# Fitting a nanobody to a bacterial nucleotidyltransferase domain

The surface this nanobody covers consists mainly of a helix bearing hydrophobic and acidic side chains, a neighbouring strand and nearby loops. It belongs to a bacterial polymerase beta nucleotidyltransferase domain-containing protein.

Target: MVCYEGSREGSLMREDIPEGQDEVIEMFLDRISPLRGEIEQIYLFGSRSRGDWRPDSDYDLLIVLKRKDGRIVDGLYDGVMDVLLSTGRLISLKIFTRSEFDRLRSIPTPFMQNLMREGIKIG

Starting nanobody: QLQLVESGGGLVQAGGSLRLSCTASGSAYIMGWFRQGPGKEREFVAVISISKGSIYYVDSVKGRFTISRDNAKNTLYLQMNSLKSEDTAVYYCAAIAADPYGDLYWGKGTRVTVSS

A model of the two together, with the target as the first chain:
Amino acid sequence: MVCYEGSREGSLMREDIPEGQDEVIEMFLDRISPLRGEIEQIYLFGSRSRGDWRPDSDYDLLIVLKRKDGRIVDGLYDGVMDVLLSTGRLISLKIFTRSEFDRLRSIPTPFMQNLMREGIKIG
Amino acid sequence: QLQLVESGGGLVQAGGSLRLSCTASGSAYIMGWFRQGPGKEREFVAVISISKGSIYYVDSVKGRFTISRDNAKNTLYLQMNSLKSEDTAVYYCAAIAADPYGDLYWGKGTRVTVSS
Repeated sequence: MVCYEGSREGSLMREDIPEGQDEVIEMFLDRISPLRGEIEQIYLFGSRSRGDWRPDSDYDLLIVLKRKDGRIVDGLYDGVMDVLLSTGRLISLKIFTRSEFDRLRSIPTPFMQNLMREGIKIG
Repeated sequence: QLQLVESGGGLVQAGGSLRLSCTASGSAYIMGWFRQGPGKEREFVAVISISKGSIYYVDSVKGRFTISRDNAKNTLYLQMNSLKSEDTAVYYCAAIAADPYGDLYWGKGTRVTVSS
């Protein structure tokens, strides 16, 4: 049970964000806790990670899974729905397996460069 | 790339009804309606989980609005009854695509104006 440790990889991303800093994120992590064994990493990116968000801004999360199937994806979106209903906030998910994520990290796309520079590991 | 096309907005007197439609170019996990009134933040209105069929509404529209879907036409509907001036907004269709990356897509919106 180490999928939330911030120092597992030599990533360029920030690794030490304090937990409990954002109520929406904490609620999401709680709702998806039954899937913890399937999750290797969760990153916050986009406006919420940069600090230039507005009150109605979406949350952008990237989730790295050990494996991806319909049950796991449905469970993640159950969490998105629970958070939407409880808070009015919409969470947008990018969902990758470890192998997909590692392949994308090797490609210098604008998305990956921004994620590596500005993403915050939160789980 | 998922495209969402809304229609059905217009001007209607309070107490009246409108039906909004949103046709999707592909499959989605979740579809729903959001709205943004003058000077207000965008708010959730109604959403349906495509895989589970679960339907949720914001409290202010419960009993007045009904979300439904026609799978054969890949079209989401919002039946809006007993309209109030507070329902005046641009209504947006939103979807989380049923593809490996689960991207979120928004339509361009359709305007609903409820006159008193």

Every structure and binding outcome here is computed, not measured. Residues are numbered sequentially, not by an antibody scheme. Substitutions are always made in the best binder so far, called the working design.

## 1. Y101L and L104T

Problem: Binder Tyr101 rests on target Phe96, and binder Leu104 on target Leu90. Do Y101L and L104T diminish predicted binding?

Solution: No, it is about the same, and neither is kept. Leu101 still meets Phe96, while Thr104 trades packing for hydrogen bonds to target Ser92, perhaps an even exchange.

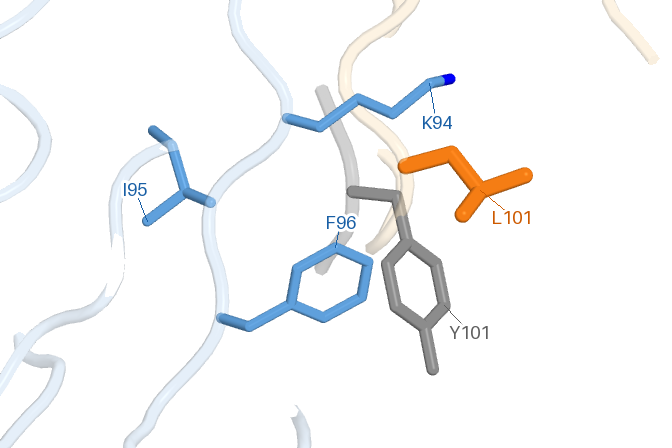
Y101L, with the old side chain gray, the new one orange, and target Lys94, Ile95 and Phe96 blue. Here and below, any dashes link polar atoms that lie close in one sampled model; a bond that most other predictions lack is treated as absent in the text.

## 2. P100E

Problem: Binder Pro100 grazes target Lys68 and Ile95. Does P100E lose or gain predicted affinity?

Solution: Neither, so proline stays. The glutamate's backbone hydrogen-bonds to Lys68, but its negative charge lies near target Glu100, which may cancel the benefit.

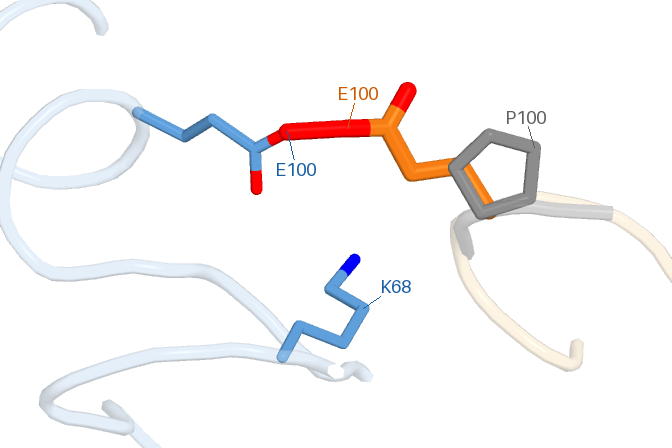
P100E beside target Lys68 and Glu100.

## 3. Y101S

Problem: Y101S removes the binder ring lying against target Phe96. Verdict?

Solution: Neutral in the model, and not kept. Serine only skims target Leu93, Lys94 and Ile95, suggesting that the ring contributes little at this stage.

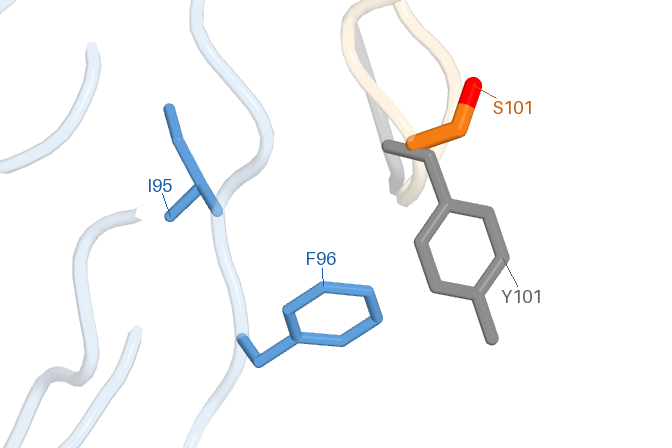
Y101S near target Ile95 and Phe96.

## 4. A28S

Problem: Binder Ala28 has no lasting target contact. Is modelled binding diminished in the A28S variant?

Solution: No, it is essentially unchanged, and alanine stays. Serine finds no partner either, which probably explains the indifference.

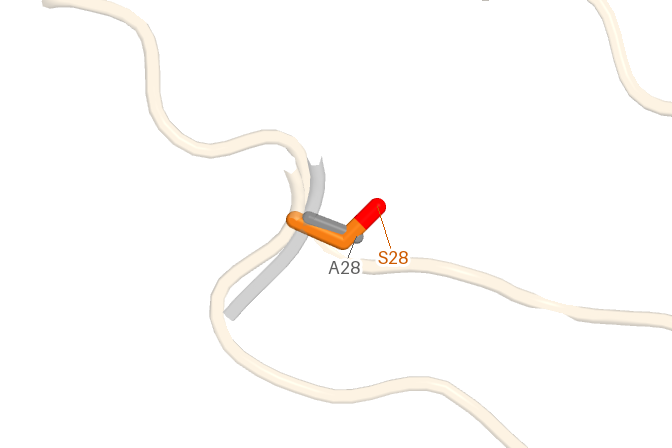
A28S, with no target residue close enough to draw.

## 5. Y29R and P100R

Problem: Binder Tyr29 lies on the target helix at Val73 and Tyr77, while binder Pro100 hardly reaches the target. Do Y29R and P100R lose or gain affinity?

Solution: The variant gains predicted affinity and becomes the working design. Arg29 keeps both contacts and adds a salt bridge to target Asp74. Arg100 pairs with target Glu100 and makes a backbone hydrogen bond to target Lys68, despite their like charges. Matching the target's acids probably helps, though neither substitution is tested alone.

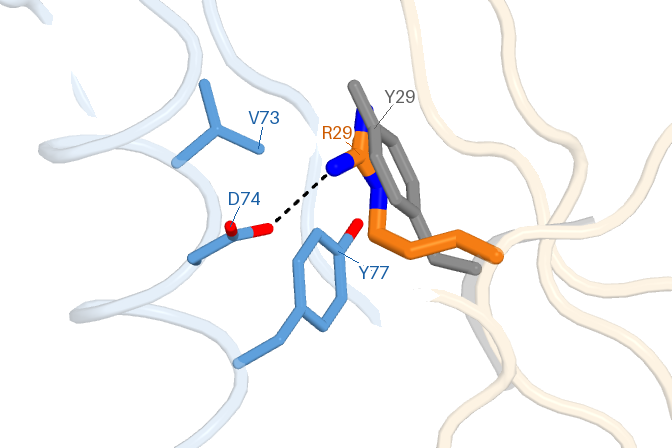
Y29R with target Val73, Asp74 and Tyr77.

## 6. R29Y and I96P

Problem: Binder Arg29 engages target Val73, Asp74 and Tyr77, and binder Ile96 also touches Tyr77. Verdict on R29Y with I96P?

Solution: Strongly detrimental in the prediction, so both are dropped. The binder cannot be placed reliably, leaving no contacts to read. Since the starting design tolerates Tyr29, suspicion falls on proline, which restricts the backbone and lacks an amide hydrogen.

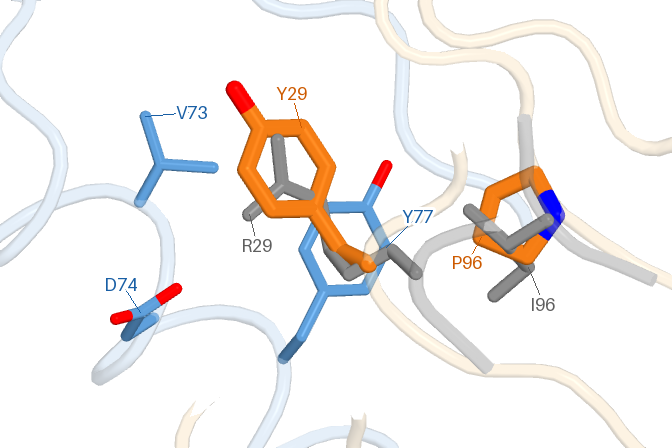
R29Y and I96P with target Val73, Asp74 and Tyr77.

## 7. K52R and L104Q

Problem: Binder Lys52 forms a salt bridge with target Asp78, and binder Leu104 touches target Leu90. Do K52R and L104Q diminish computed binding?

Solution: No, it holds roughly level, and neither is adopted. Both contacts survive, and Arg52 also reaches target Asp74, possibly offsetting packing lost elsewhere.

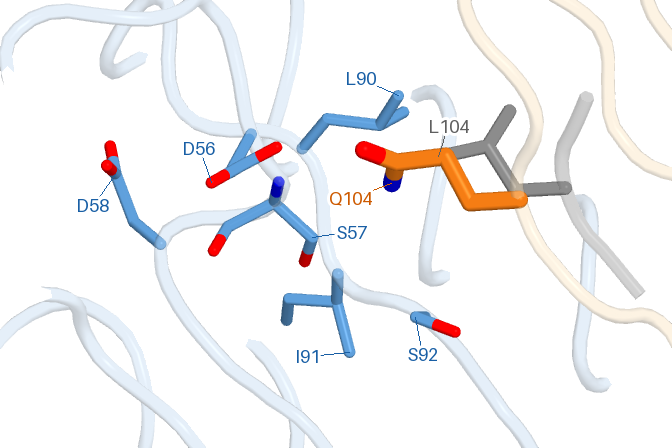
L104Q near target Asp58, Leu90 and Ser92.

## 8. S49R and I96Y

Problem: Binder Ser49 has no stable partner, and binder Ile96 meets only target Tyr77. Is affinity lost or gained with S49R and I96Y?

Solution: Predicted affinity is gained, and both carry forward. Arg49 forms salt bridges with target Asp74 and Asp78, hydrogen-bonds to the Asp74 backbone and leans on Tyr77. Tyr96 spans target Tyr77, Val80, Leu90 and Ile91, hydrogen-bonding to the Ile91 backbone. Binder Arg29 loses its salt bridge. The larger side chains seem to fill unused space, but their contributions cannot be separated.

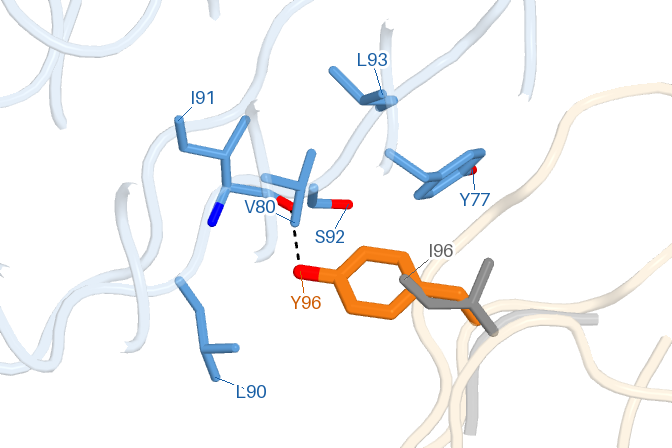
I96Y among target Tyr77, Val80, Leu90 and Ile91.

## 9. G102T and L104F

Problem: The backbone of binder Gly102 hydrogen-bonds to target Tyr77, and binder Leu104 now touches target Leu90 and Ser92. Verdict on G102T with L104F?

Solution: Detrimental to expected binding, and neither is kept. Thr102 loses the hydrogen bond, and Phe104 retains only Leu90. Branching at one position or bulk at the other may displace the loop.

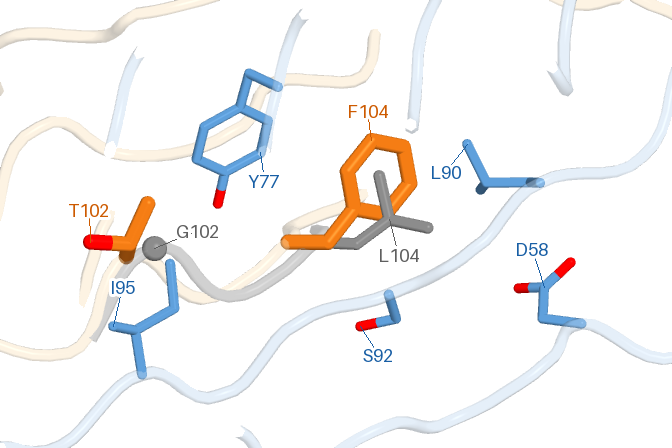
G102T and L104F with target Tyr77, Leu90 and Ser92.

## 10. R29G and I30L

Problem: Binder Arg29 sits against target Tyr77, and binder Ile30 against target Tyr77 and Met81. Do R29G and I30L diminish predicted binding?

Solution: Yes, greatly, so the working design stands. Gly29 makes no steady contact, and Leu30 keeps only Met81. Uncovering Tyr77 at two positions is a plausible cause.

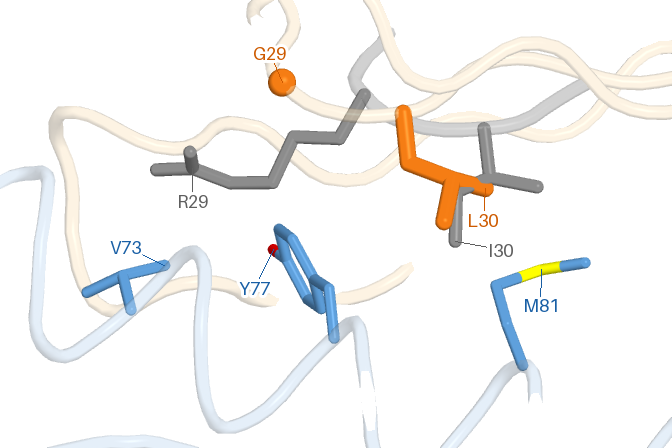
R29G and I30L beside target Val73, Tyr77 and Met81.

## 11. R29K and L104H

Problem: R29K alters a binder contact with target Tyr77, and L104H those with target Leu90 and Ser92. Does this variant lose or gain affinity?

Solution: It loses much predicted affinity and is discarded. Those contacts persist, and His104 even hydrogen-bonds to target Asp58. Binder Gly102 loses its bond to Tyr77 and binder Glu41 leaves target Asp56, but the contacts hardly explain so large a fall.

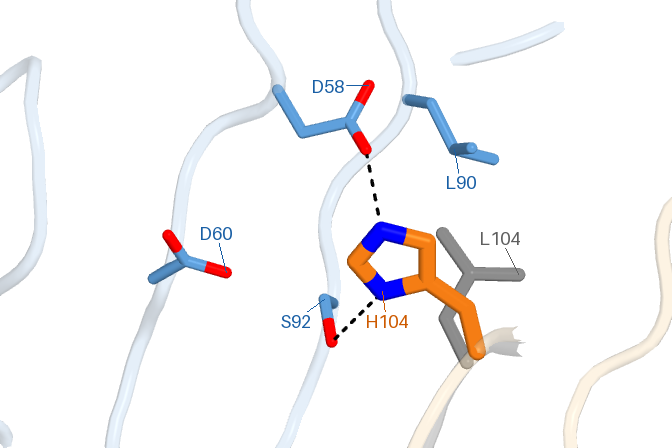
L104H with target Asp58, Asp60, Leu90 and Ser92.

## 12. Y56L and D103E

Problem: Binder Tyr56 covers target Met81 and Leu85, while binder Asp103 nestles against target Lys94 in a salt bridge. Verdict on Y56L with D103E?

Solution: Detrimental in the model, and both are dropped. Leu56 keeps both partners, Glu103 keeps the bridge without the packing, and binder Phe44 loses Leu85. Even chemically similar substitutions may loosen a fit.

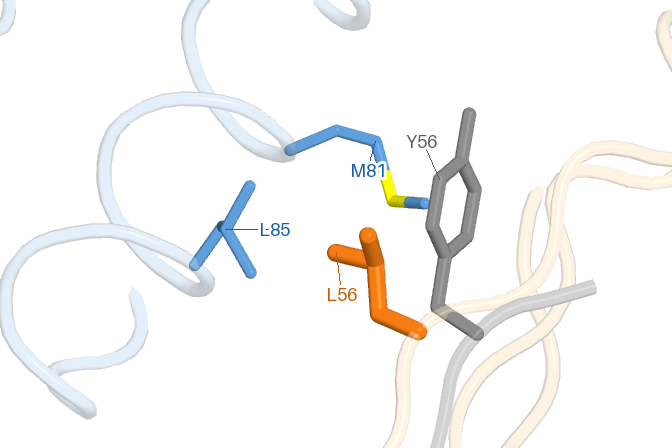
Y56L against target Met81 and Leu85.

## 13. G102N

Problem: Binder Gly102 bonds to target Tyr77 through its backbone. Is computed binding diminished in the G102N variant?

Solution: No, it is enhanced, and Asn102 joins the working design. It merely brushes target Ser92 and Lys94, so the benefit is probably indirect. Binder Arg29 regains target Asp74, binder Arg100 reaches target Phe96, and the backbone of binder Tyr101 bonds to Lys94. Binder Asp103 gives up its salt bridge and now hydrogen-bonds to target Tyr77, Ser92 and the Leu93 backbone.

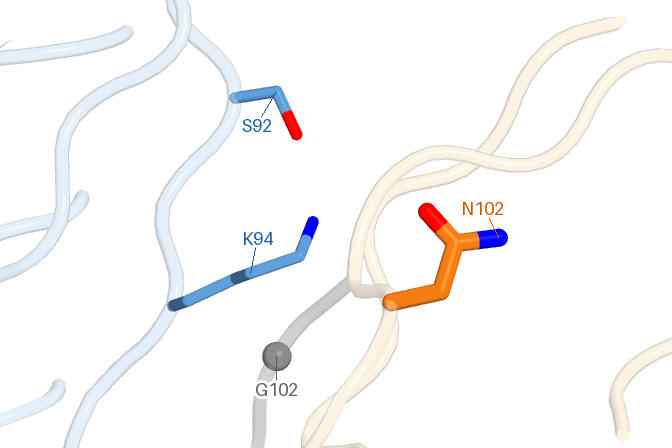
G102N near target Ser92 and Lys94, with the old binder laid onto the new pose.

## 14. R49K and D103W

Problem: Binder Arg49 bridges target Asp74 and Asp78, and binder Asp103 links target Tyr77, Ser92 and Leu93. Do R49K and D103W lose or gain affinity?

Solution: Modelled affinity falls steeply, and neither is kept. Lys49 reaches Asp78 but not Asp74, and Trp103 simply lies against target Lys94. Two polar networks are broken, and either could account for the loss.

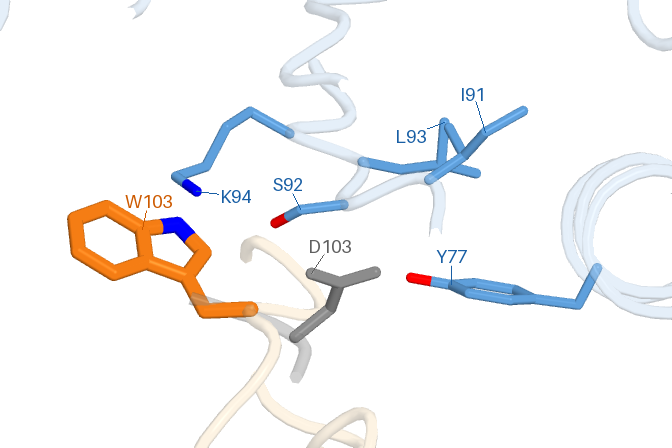
D103W with target Tyr77, Ser92, Leu93 and Lys94.

## 15. R29Y and S54A

Problem: Binder Arg29 touches target Val73 and Tyr77 and pairs with Asp74, while binder Ser54 has no steady contact. Verdict on R29Y with S54A?

Solution: Beneficial in the prediction, and both carry forward. Tyr29 lies across all three residues, binder Ile30 adds target Val80, and Ala54 stays unengaged. With binder Arg49 already serving Asp74, a ring may now be worth more here than a charge.

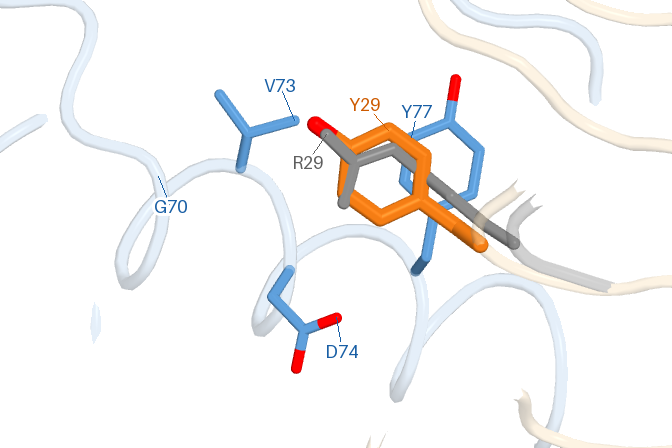
R29Y over target Gly70, Val73, Asp74 and Tyr77.

## 16. Y29W and I30L

Problem: Binder Tyr29 covers target Val73, Asp74 and Tyr77, and binder Ile30 covers target Tyr77, Val80 and Met81. Do Y29W and I30L diminish expected binding?

Solution: Yes, sharply, and both are dropped. Trp29 adds target Gly70, but Leu30 loses Val80, and binder Asp103 lets go of Tyr77. Both variants containing I30L fare badly, hinting that isoleucine's shape matters, though neither isolates it.

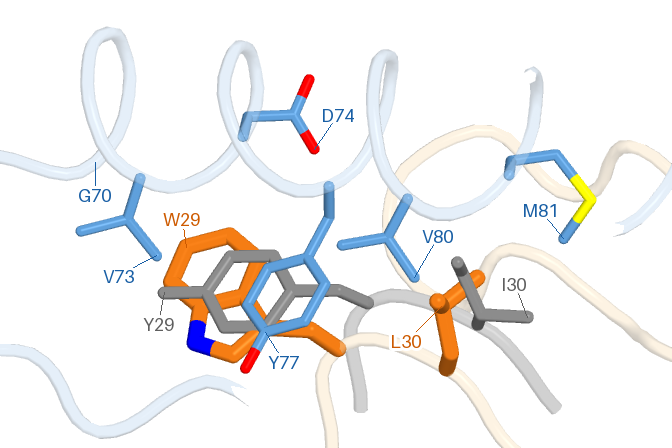
Y29W and I30L with target Gly70, Tyr77, Val80 and Met81.

## 17. A28S and A54S

Problem: Neither Ala28 nor Ala54 of the binder holds onto the target. Do A28S and A54S lose or gain predicted affinity?

Solution: Neither gain nor loss, so the alanines stay. The serines also lack partners. Restoring Ser54 at no apparent cost suggests that Tyr29 drives the gain in variant 15.

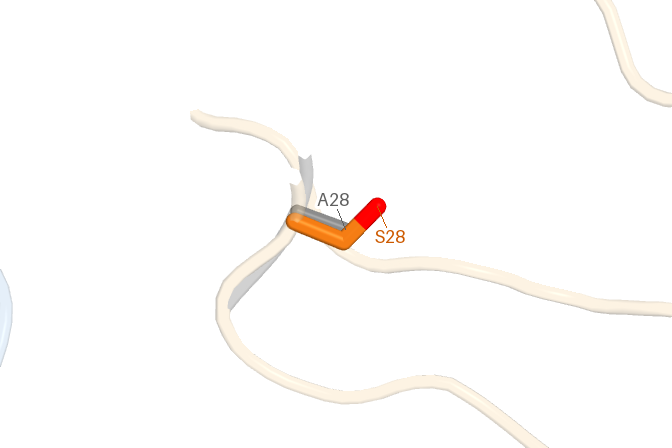
A28S, with no target residue within drawing range.

## 18. N102W

Problem: Binder Asn102 lightly touches target Ser92 and Lys94. Verdict on N102W?

Solution: Detrimental to computed binding, so asparagine stays. Trp102 presses on Lys94, but binder Arg100 and Tyr101 both leave target Phe96. The bulky ring probably shifts its neighbours.

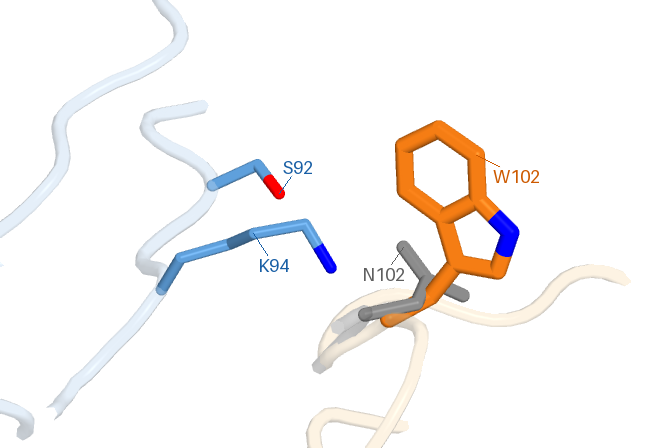
N102W beside target Ser92 and Lys94.

## 19. R49A and D103F

Problem: Binder Arg49 pairs with target Asp74 and Asp78, and binder Asp103 bonds to target Tyr77, Ser92 and Leu93. Do R49A and D103F diminish predicted binding?

Solution: Yes, severely, and the working design stands. Ala49 falls out of contact, and Phe103 meets only target Lys94. Neither side chain can hydrogen-bond, so, as in variant 14, lost polar contacts are the likely cause.

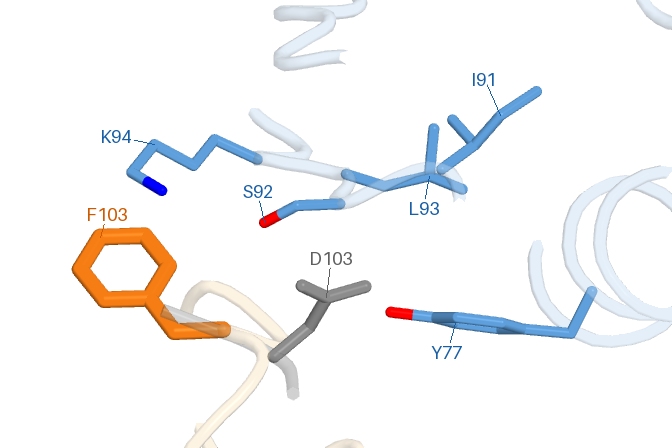
D103F with target Tyr77, Ser92, Leu93 and Lys94.

## What this target wants from a binder

The best design overall is variant 15, predicted to bind far better than the start. It carries S49R, S54A, I96Y, P100R and G102N, with the original Tyr29 restored.

Final nanobody: QLQLVESGGGLVQAGGSLRLSCTASGSAYIMGWFRQGPGKEREFVAVIRISKGAIYYVDSVKGRFTISRDNAKNTLYLQMNSLKSEDTAVYYCAAYAADRYNDLYWGKGTRVTVSS

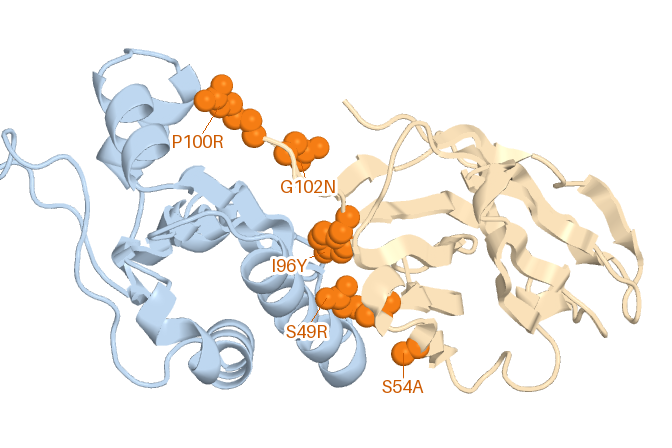
The final complex, with the target pale blue, the binder pale orange, and side chains that differ from the start as orange spheres.

The predictions favor hydrophobic cover along the target helix. Binder Tyr29, Ile30 and Tyr96 surround target Tyr77, with Tyr96 also reaching the strand. Binder Phe34, Phe44, Val47, Tyr56, Leu104 and Trp106 cover the patch formed by target Met81, Leu84, Leu85 and Leu90.

They also favor well-placed polar groups: binder Arg49 spanning target Asp74 and Asp78, binder Lys52 beside Asp78, and a short, hydrogen-bonding aspartate at binder position 103, between helix and strand. A modest asparagine suits position 102, apparently letting binder Arg100 and Tyr101 settle on target Phe96. Binder positions 28 and 54 accept alanine or serine.

The predictions disfavor tryptophan at binder position 102. On the weaker evidence of paired substitutions, they also discourage proline at 96, glycine at 29, leucine at 30, aromatic rings at 104, and replacing Arg49 or Asp103.